# A minibinder for a probable glycosyl transferase

The target was a probable glycosyl transferase from *Crocosphaera watsonii*.

Target sequence: MSNYTFVFLEIFSQEGGIQAYVKDVLKAYLSLIEKFSNAPKTDIFLLRDAPDCNNPLTSELITYHYLKTLSPWKGRLKLAINLLKHLVTNRPKRVFCGHINLAPLTQFFCQPLGIPYTVLTYGKEV

Starting binder: MEEDFEVVEEDTEEVRELRRKLRRTVPPPKRKKAVYVIFLENGELFISFPNGDYVLLRARRGTRFPFLKAILRFLKELLQ

Every structure, and every rise, fall or lack of change in binding, was computed rather than measured.

## The binder's first helix

Tighter binding was computed for p.Thr25Arg. The starting binder could not be placed reliably on the target, whereas the mutant's Arg25 lay against target Ile100 and hydrogen-bonded to Asn101 and the backbone of Glu125. Arginine probably reached partners too distant for threonine. This mutant became the parent, the design on which further substitutions were made and judged.

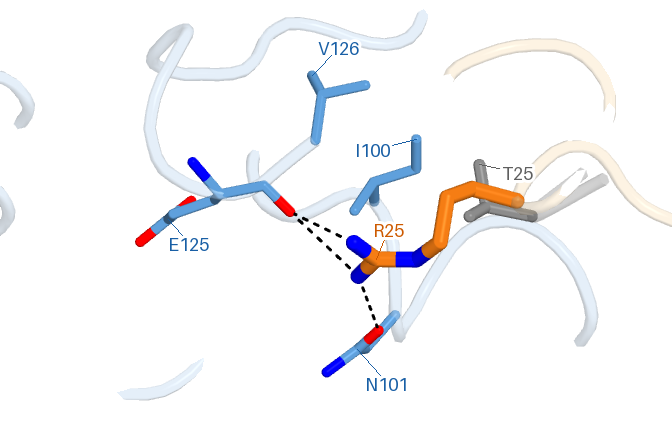
The p.Thr25Arg site, with the old side chain gray, the new one orange, and target Ile100, Asn101, Glu125 and Val126 blue. Only one of the repeated predictions is pictured each time, with dashes for its possible hydrogen bonds; the text follows the consensus of the predictions, so the two can differ.

Relative to the parent, the predicted outcome of p.Lys21Ile was a wash. Both side chains rested on target Val126, suggesting that lysine's hydrocarbon stem already supplied the nonpolar contact. The parent was kept.

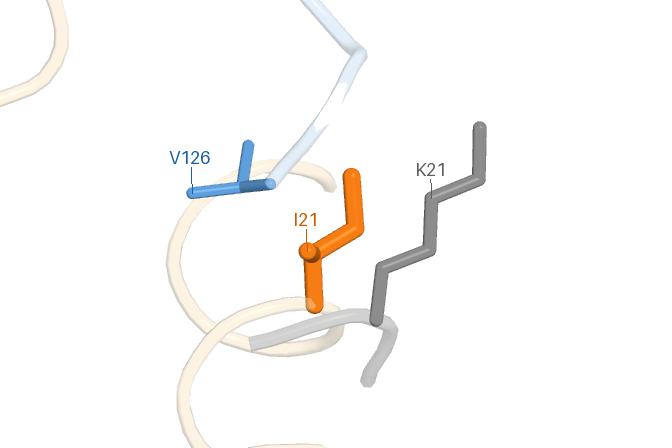
The p.Lys21Ile site beside target Val126.

Introducing p.Leu22Arg loosened predicted binding. Leucine had only grazed target Ile100 and Val126, yet the mutant had no dependable bound arrangement and was dropped. A charge may have been unwelcome beside these nonpolar residues, or may have disturbed the binder's own packing.

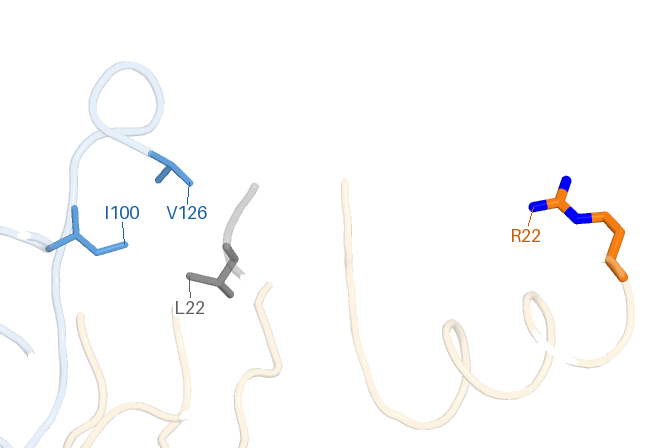
The p.Leu22Arg mutant laid onto the parent's pose, with target Ile100 and Val126.

## The pairing strand and its flanks

Much tighter binding was computed for p.Leu18Tyr + p.Lys33Asn. In the first helix, the larger Tyr18 settled against target Val126, which leucine had scarcely reached. In the loop before the binder's second strand, which paired with the target, Lys33 had leaned on target Gln111. Asn33 instead hydrogen-bonded to the backbones of target Cys110 and Ile115, and met Tyr117 through both packing and a main-chain hydrogen bond. Meanwhile, binder Arg25 traded its earlier hydrogen bonds for one to the backbone of target Lys124. Both substitutions entered the parent, and neither could be credited alone.

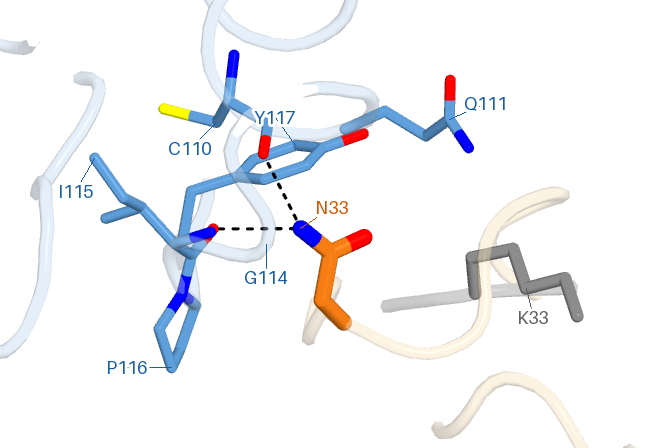
The p.Lys33Asn site, with the old binder laid onto the new pose near target Cys110, Gln111, Ile115 and Tyr117.

Against this new parent, the modelled outcome of p.Glu41Arg + p.Phe74Ile was a loss. In the loop after the strand, Glu41 had paired its backbone with target Gly123 and touched Lys124. Arginine held no lasting contact, perhaps repelled by that lysine. In the second helix, Phe74 had covered target Thr118 and Leu120, while the smaller isoleucine only brushed Leu120. Either change could have been responsible, and neither was kept.

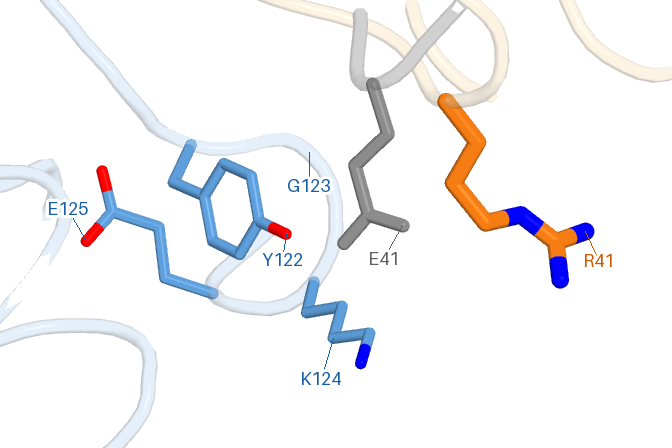
The p.Glu41Arg site with target Tyr122, Gly123, Lys124 and Glu125.

With p.Leu40Tyr, in the pairing strand, predicted binding became far looser. Leucine had skimmed target Gly123, Lys124 and Glu125. Tyrosine pressed more closely on Gly123 and Glu125, but binder Arg25 lost its hold on target Lys124 and Val126. The ring may have crowded this target loop, and it was not retained.

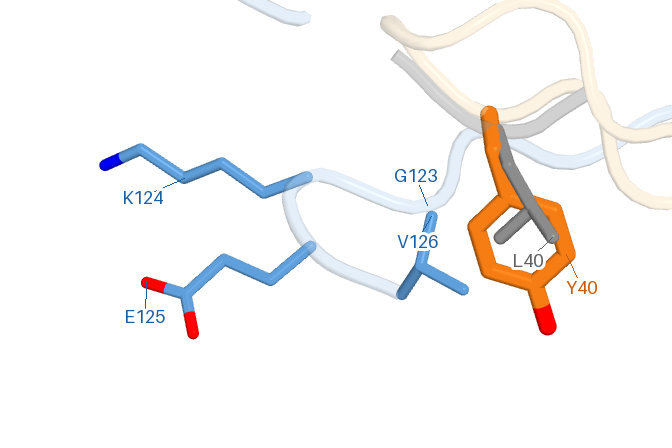
The p.Leu40Tyr site with target Gly123, Lys124, Glu125 and Val126.

## The second helix

Much weaker binding was computed for p.Phe67Tyr. Phenylalanine had nestled against target Tyr21 and Tyr122, whereas tyrosine kept Tyr21 but met Asp24 in place of Tyr122. The added hydroxyl plausibly shifted the ring within this aromatic cluster. Phe67 stayed.

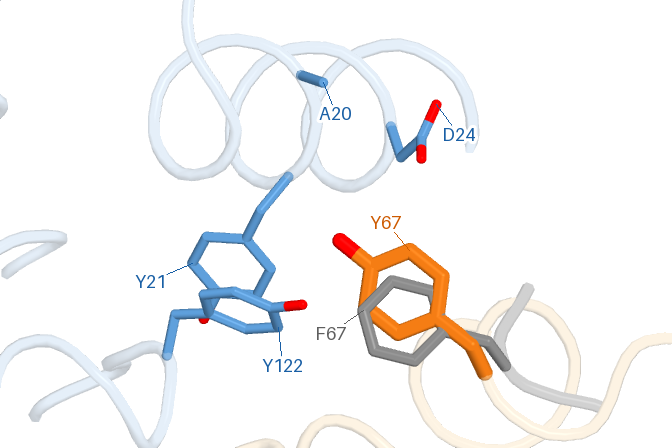
The p.Phe67Tyr site with target Ala20, Tyr21, Asp24 and Tyr122.

## Along the target's strand

Compared with the parent, p.Ala34Val gave a large predicted loss. Alanine, early in the pairing strand, had sat against target Tyr117, and with valine the complex could no longer be modelled with confidence. There was probably too little room for a branched side chain, and alanine was retained.

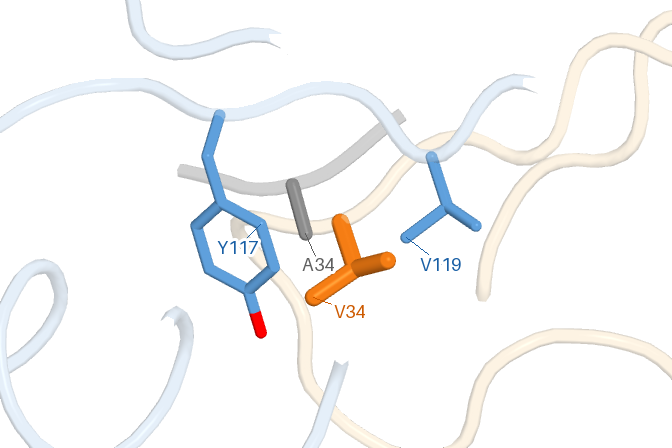
The p.Ala34Val site with target Tyr117 and Val119.

Introducing p.Glu41Asp led to looser modelled binding. Aspartate preserved the backbone pairing with target Gly123 and the contact with Lys124, and even added a hydrogen bond to the backbone of Glu125. These contacts did not explain the decline, but negative charge alone was apparently insufficient. Glu41 remained.

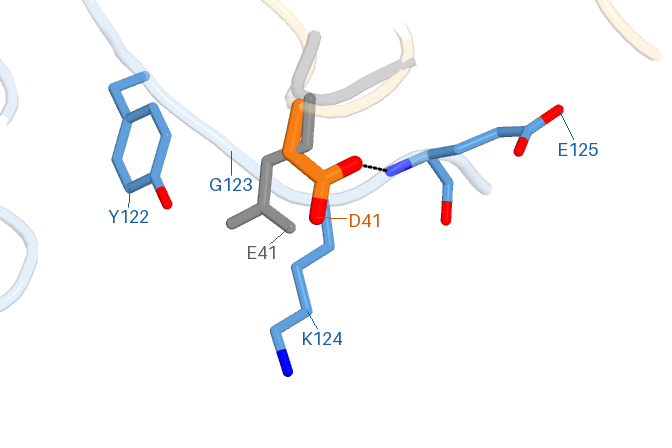
The p.Glu41Asp site with target Tyr122, Gly123, Lys124 and Glu125.

For p.Phe39Tyr, the computation gave far weaker binding. This strand residue still paired with the backbones of target Thr121 and Gly123 and still touched Tyr21, but its ring left Leu120 for Tyr122. Binder Tyr18 and Arg25 also lost contact with target Val126. A polar group seemed ill suited to the site by target Leu120, and the mutant was discarded.

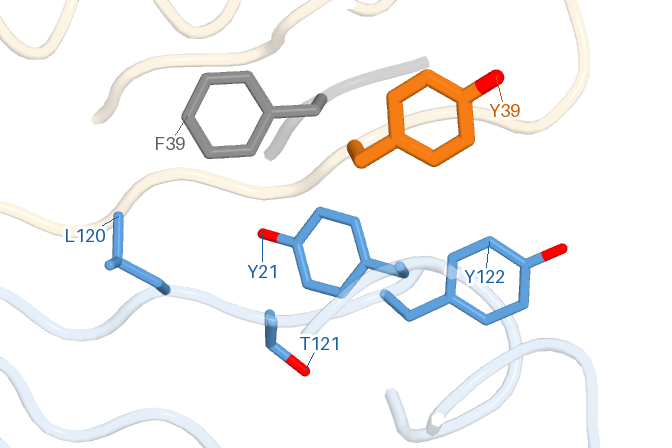
The p.Phe39Tyr site with target Tyr21, Leu120, Thr121 and Tyr122.

The predicted outcome of p.Val35Ile, set against the parent, was a gain. Isoleucine kept valine's main-chain hydrogen bonds to target Tyr117 and Val119 and added packing against Thr118. Both amino acids favor strands, so the extra carbon probably extended the contact without upsetting the pairing. Although a few contacts elsewhere lapsed, including the bond from binder Asn33 to target Cys110, this mutant became the parent.

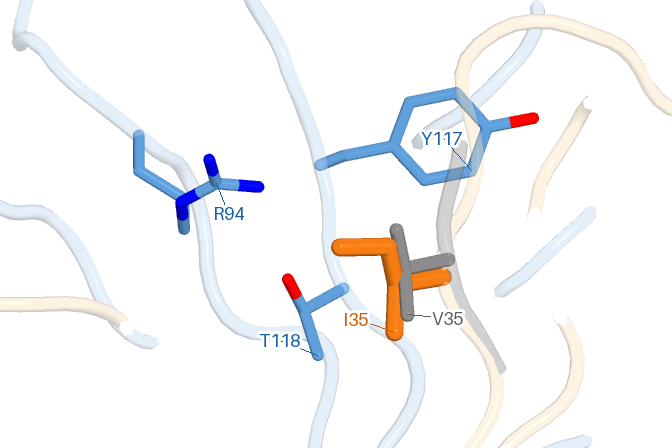
The p.Val35Ile site with target Arg94, Tyr117 and Thr118.

## The binder's loops and hydrophobic face

With p.Asp4Tyr, predicted binding was much looser. Neither residue in this amino-terminal loop engaged the target consistently, so no direct contact explained the result. Farther away, binder Arg25 lost its bond to target Lys124, and binder Phe39 left target Leu120, suggesting an indirect effect. Asp4 was kept.

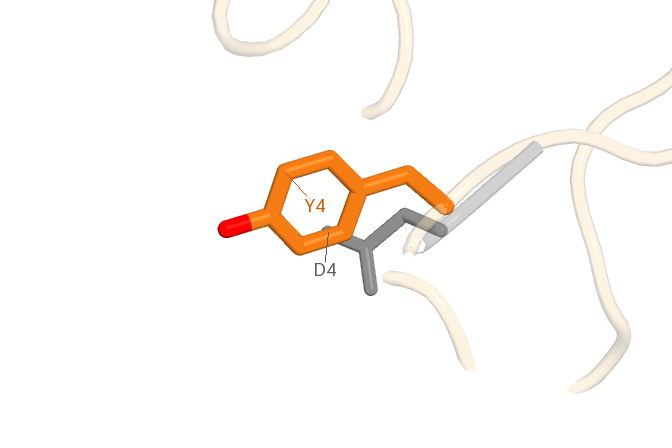
The p.Asp4Tyr site, with the old binder laid onto the new pose and no target residue near enough to draw.

Far weaker binding was computed for p.Asn33Val. In this parent, Asn33 only lightly touched target Gln111, Pro116 and Tyr117. Valine packed against Gln111 and Tyr117 and paired with the latter's backbone, but binder Tyr18, Arg25 and Glu41 lost contacts with target Val126, Lys124 and Gly123, respectively. A closer fit at one end of the strand may have cost the fit at the other. Asn33 stayed.

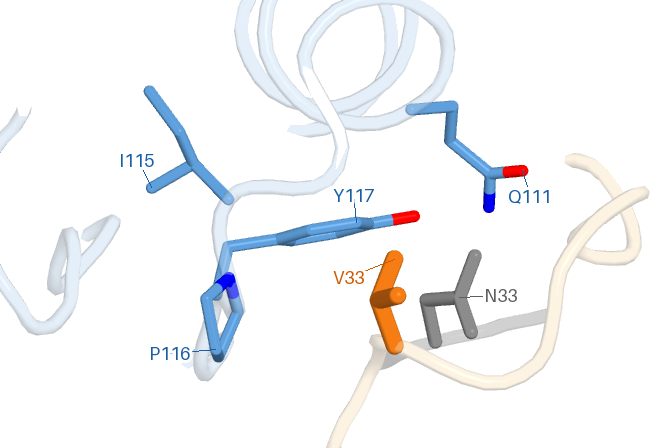
The p.Asn33Val site with target Gln111, Ile115, Pro116 and Tyr117.

Relative to the parent, p.Arg31Ala + p.Leu75Phe produced a large modelled loss. The loop residue Arg31 had hydrogen-bonded to target Gln107, whereas alanine engaged Gln111. In the second helix, Leu75 had fitted against target Ala28, Tyr29 and Phe96, and phenylalanine exchanged Ala28 for Phe6 and Val25. The missing arginine bond, the added bulk or both may have mattered, and neither substitution was carried forward.

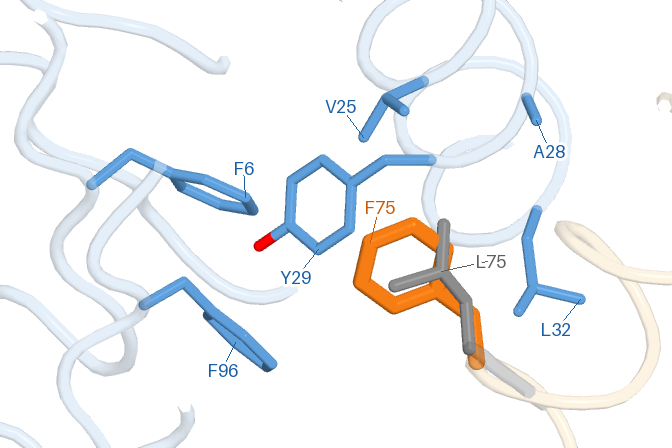
The p.Leu75Phe site with target Phe6, Val25, Ala28, Tyr29, Leu32 and Phe96.

## The target's carboxy-terminal segment

Introducing p.Phe39Gln greatly loosened predicted binding. Like tyrosine before it, glutamine preserved the backbone pairing and the contact with target Tyr21 but exchanged Leu120 for Tyr122. The two mutants together suggested a need for a wholly nonpolar side chain, and Phe39 was retained.

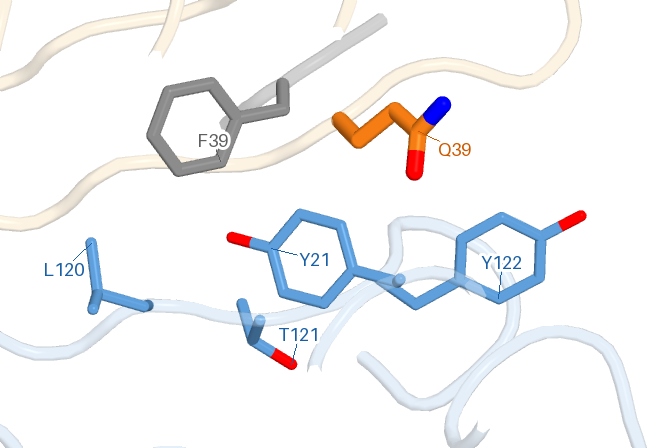
The p.Phe39Gln site with target Tyr21, Leu120, Thr121 and Tyr122.

Much weaker binding was computed for p.Arg25His, in the first helix. Histidine rested on target Val126 but lacked arginine's hydrogen bond to the Lys124 backbone, and binder Glu41 no longer paired with target Gly123. Like the original threonine, histidine probably lacked the necessary reach or charge. Arg25 was kept.

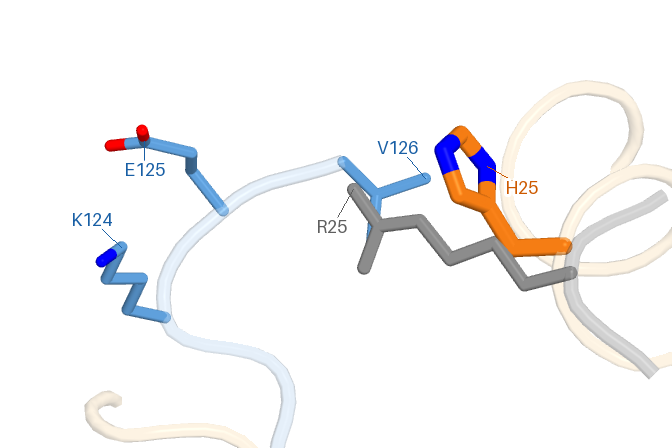
The p.Arg25His site with target Lys124, Glu125 and Val126.

## The interface as a whole

The best design carried p.Leu18Tyr + p.Thr25Arg + p.Lys33Asn + p.Val35Ile. Its interface was modelled with confidence, and its predicted binding far surpassed that of the starting binder.

Final binder: MEEDFEVVEEDTEEVREYRRKLRRRVPPPKRKNAIYVIFLENGELFISFPNGDYVLLRARRGTRFPFLKAILRFLKELLQ

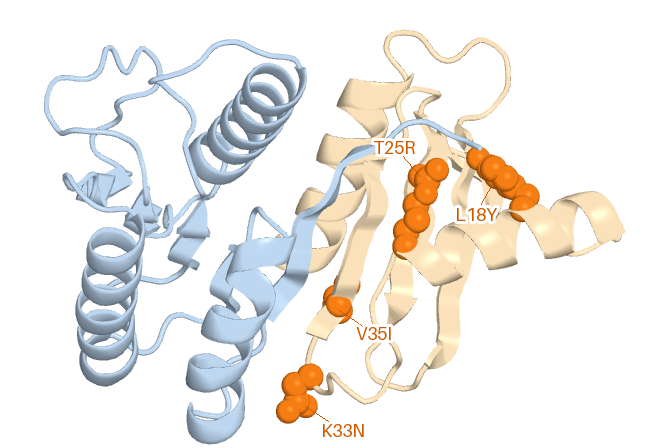
The final complex, with the target pale blue, the binder pale orange and the side chains that differ from the start as orange spheres.

The predictions favored a binder strand whose backbone, at positions 35, 37, 39 and the adjoining 41, paired with the target from Tyr117 to Gly123. Along it they preferred a small Ala34, a branched Ile35, a nonpolar aromatic Phe39, leucine over tyrosine at 40 and glutamate over aspartate at 41.

Beside the strand, the favored design presented a hydrophobic helical face. Binder Phe67 met target Tyr21 and Tyr122, binder Phe74 covered target Thr118 and Leu120, and binder Leu75, Leu78 and Leu79 gathered around target Phe96. At the target's terminal loop, the models favored a long, positively charged hydrogen-bond donor at binder position 25. Binder Tyr18 and Asn33 were beneficial when introduced together.

The predictions argued against polar groups at binder positions 39 and 67, extra bulk at 34 and 40, arginine at 22, valine at 33 and tyrosine at 4. New local contacts did not ensure a predicted gain, particularly when established hydrogen bonds elsewhere were lost.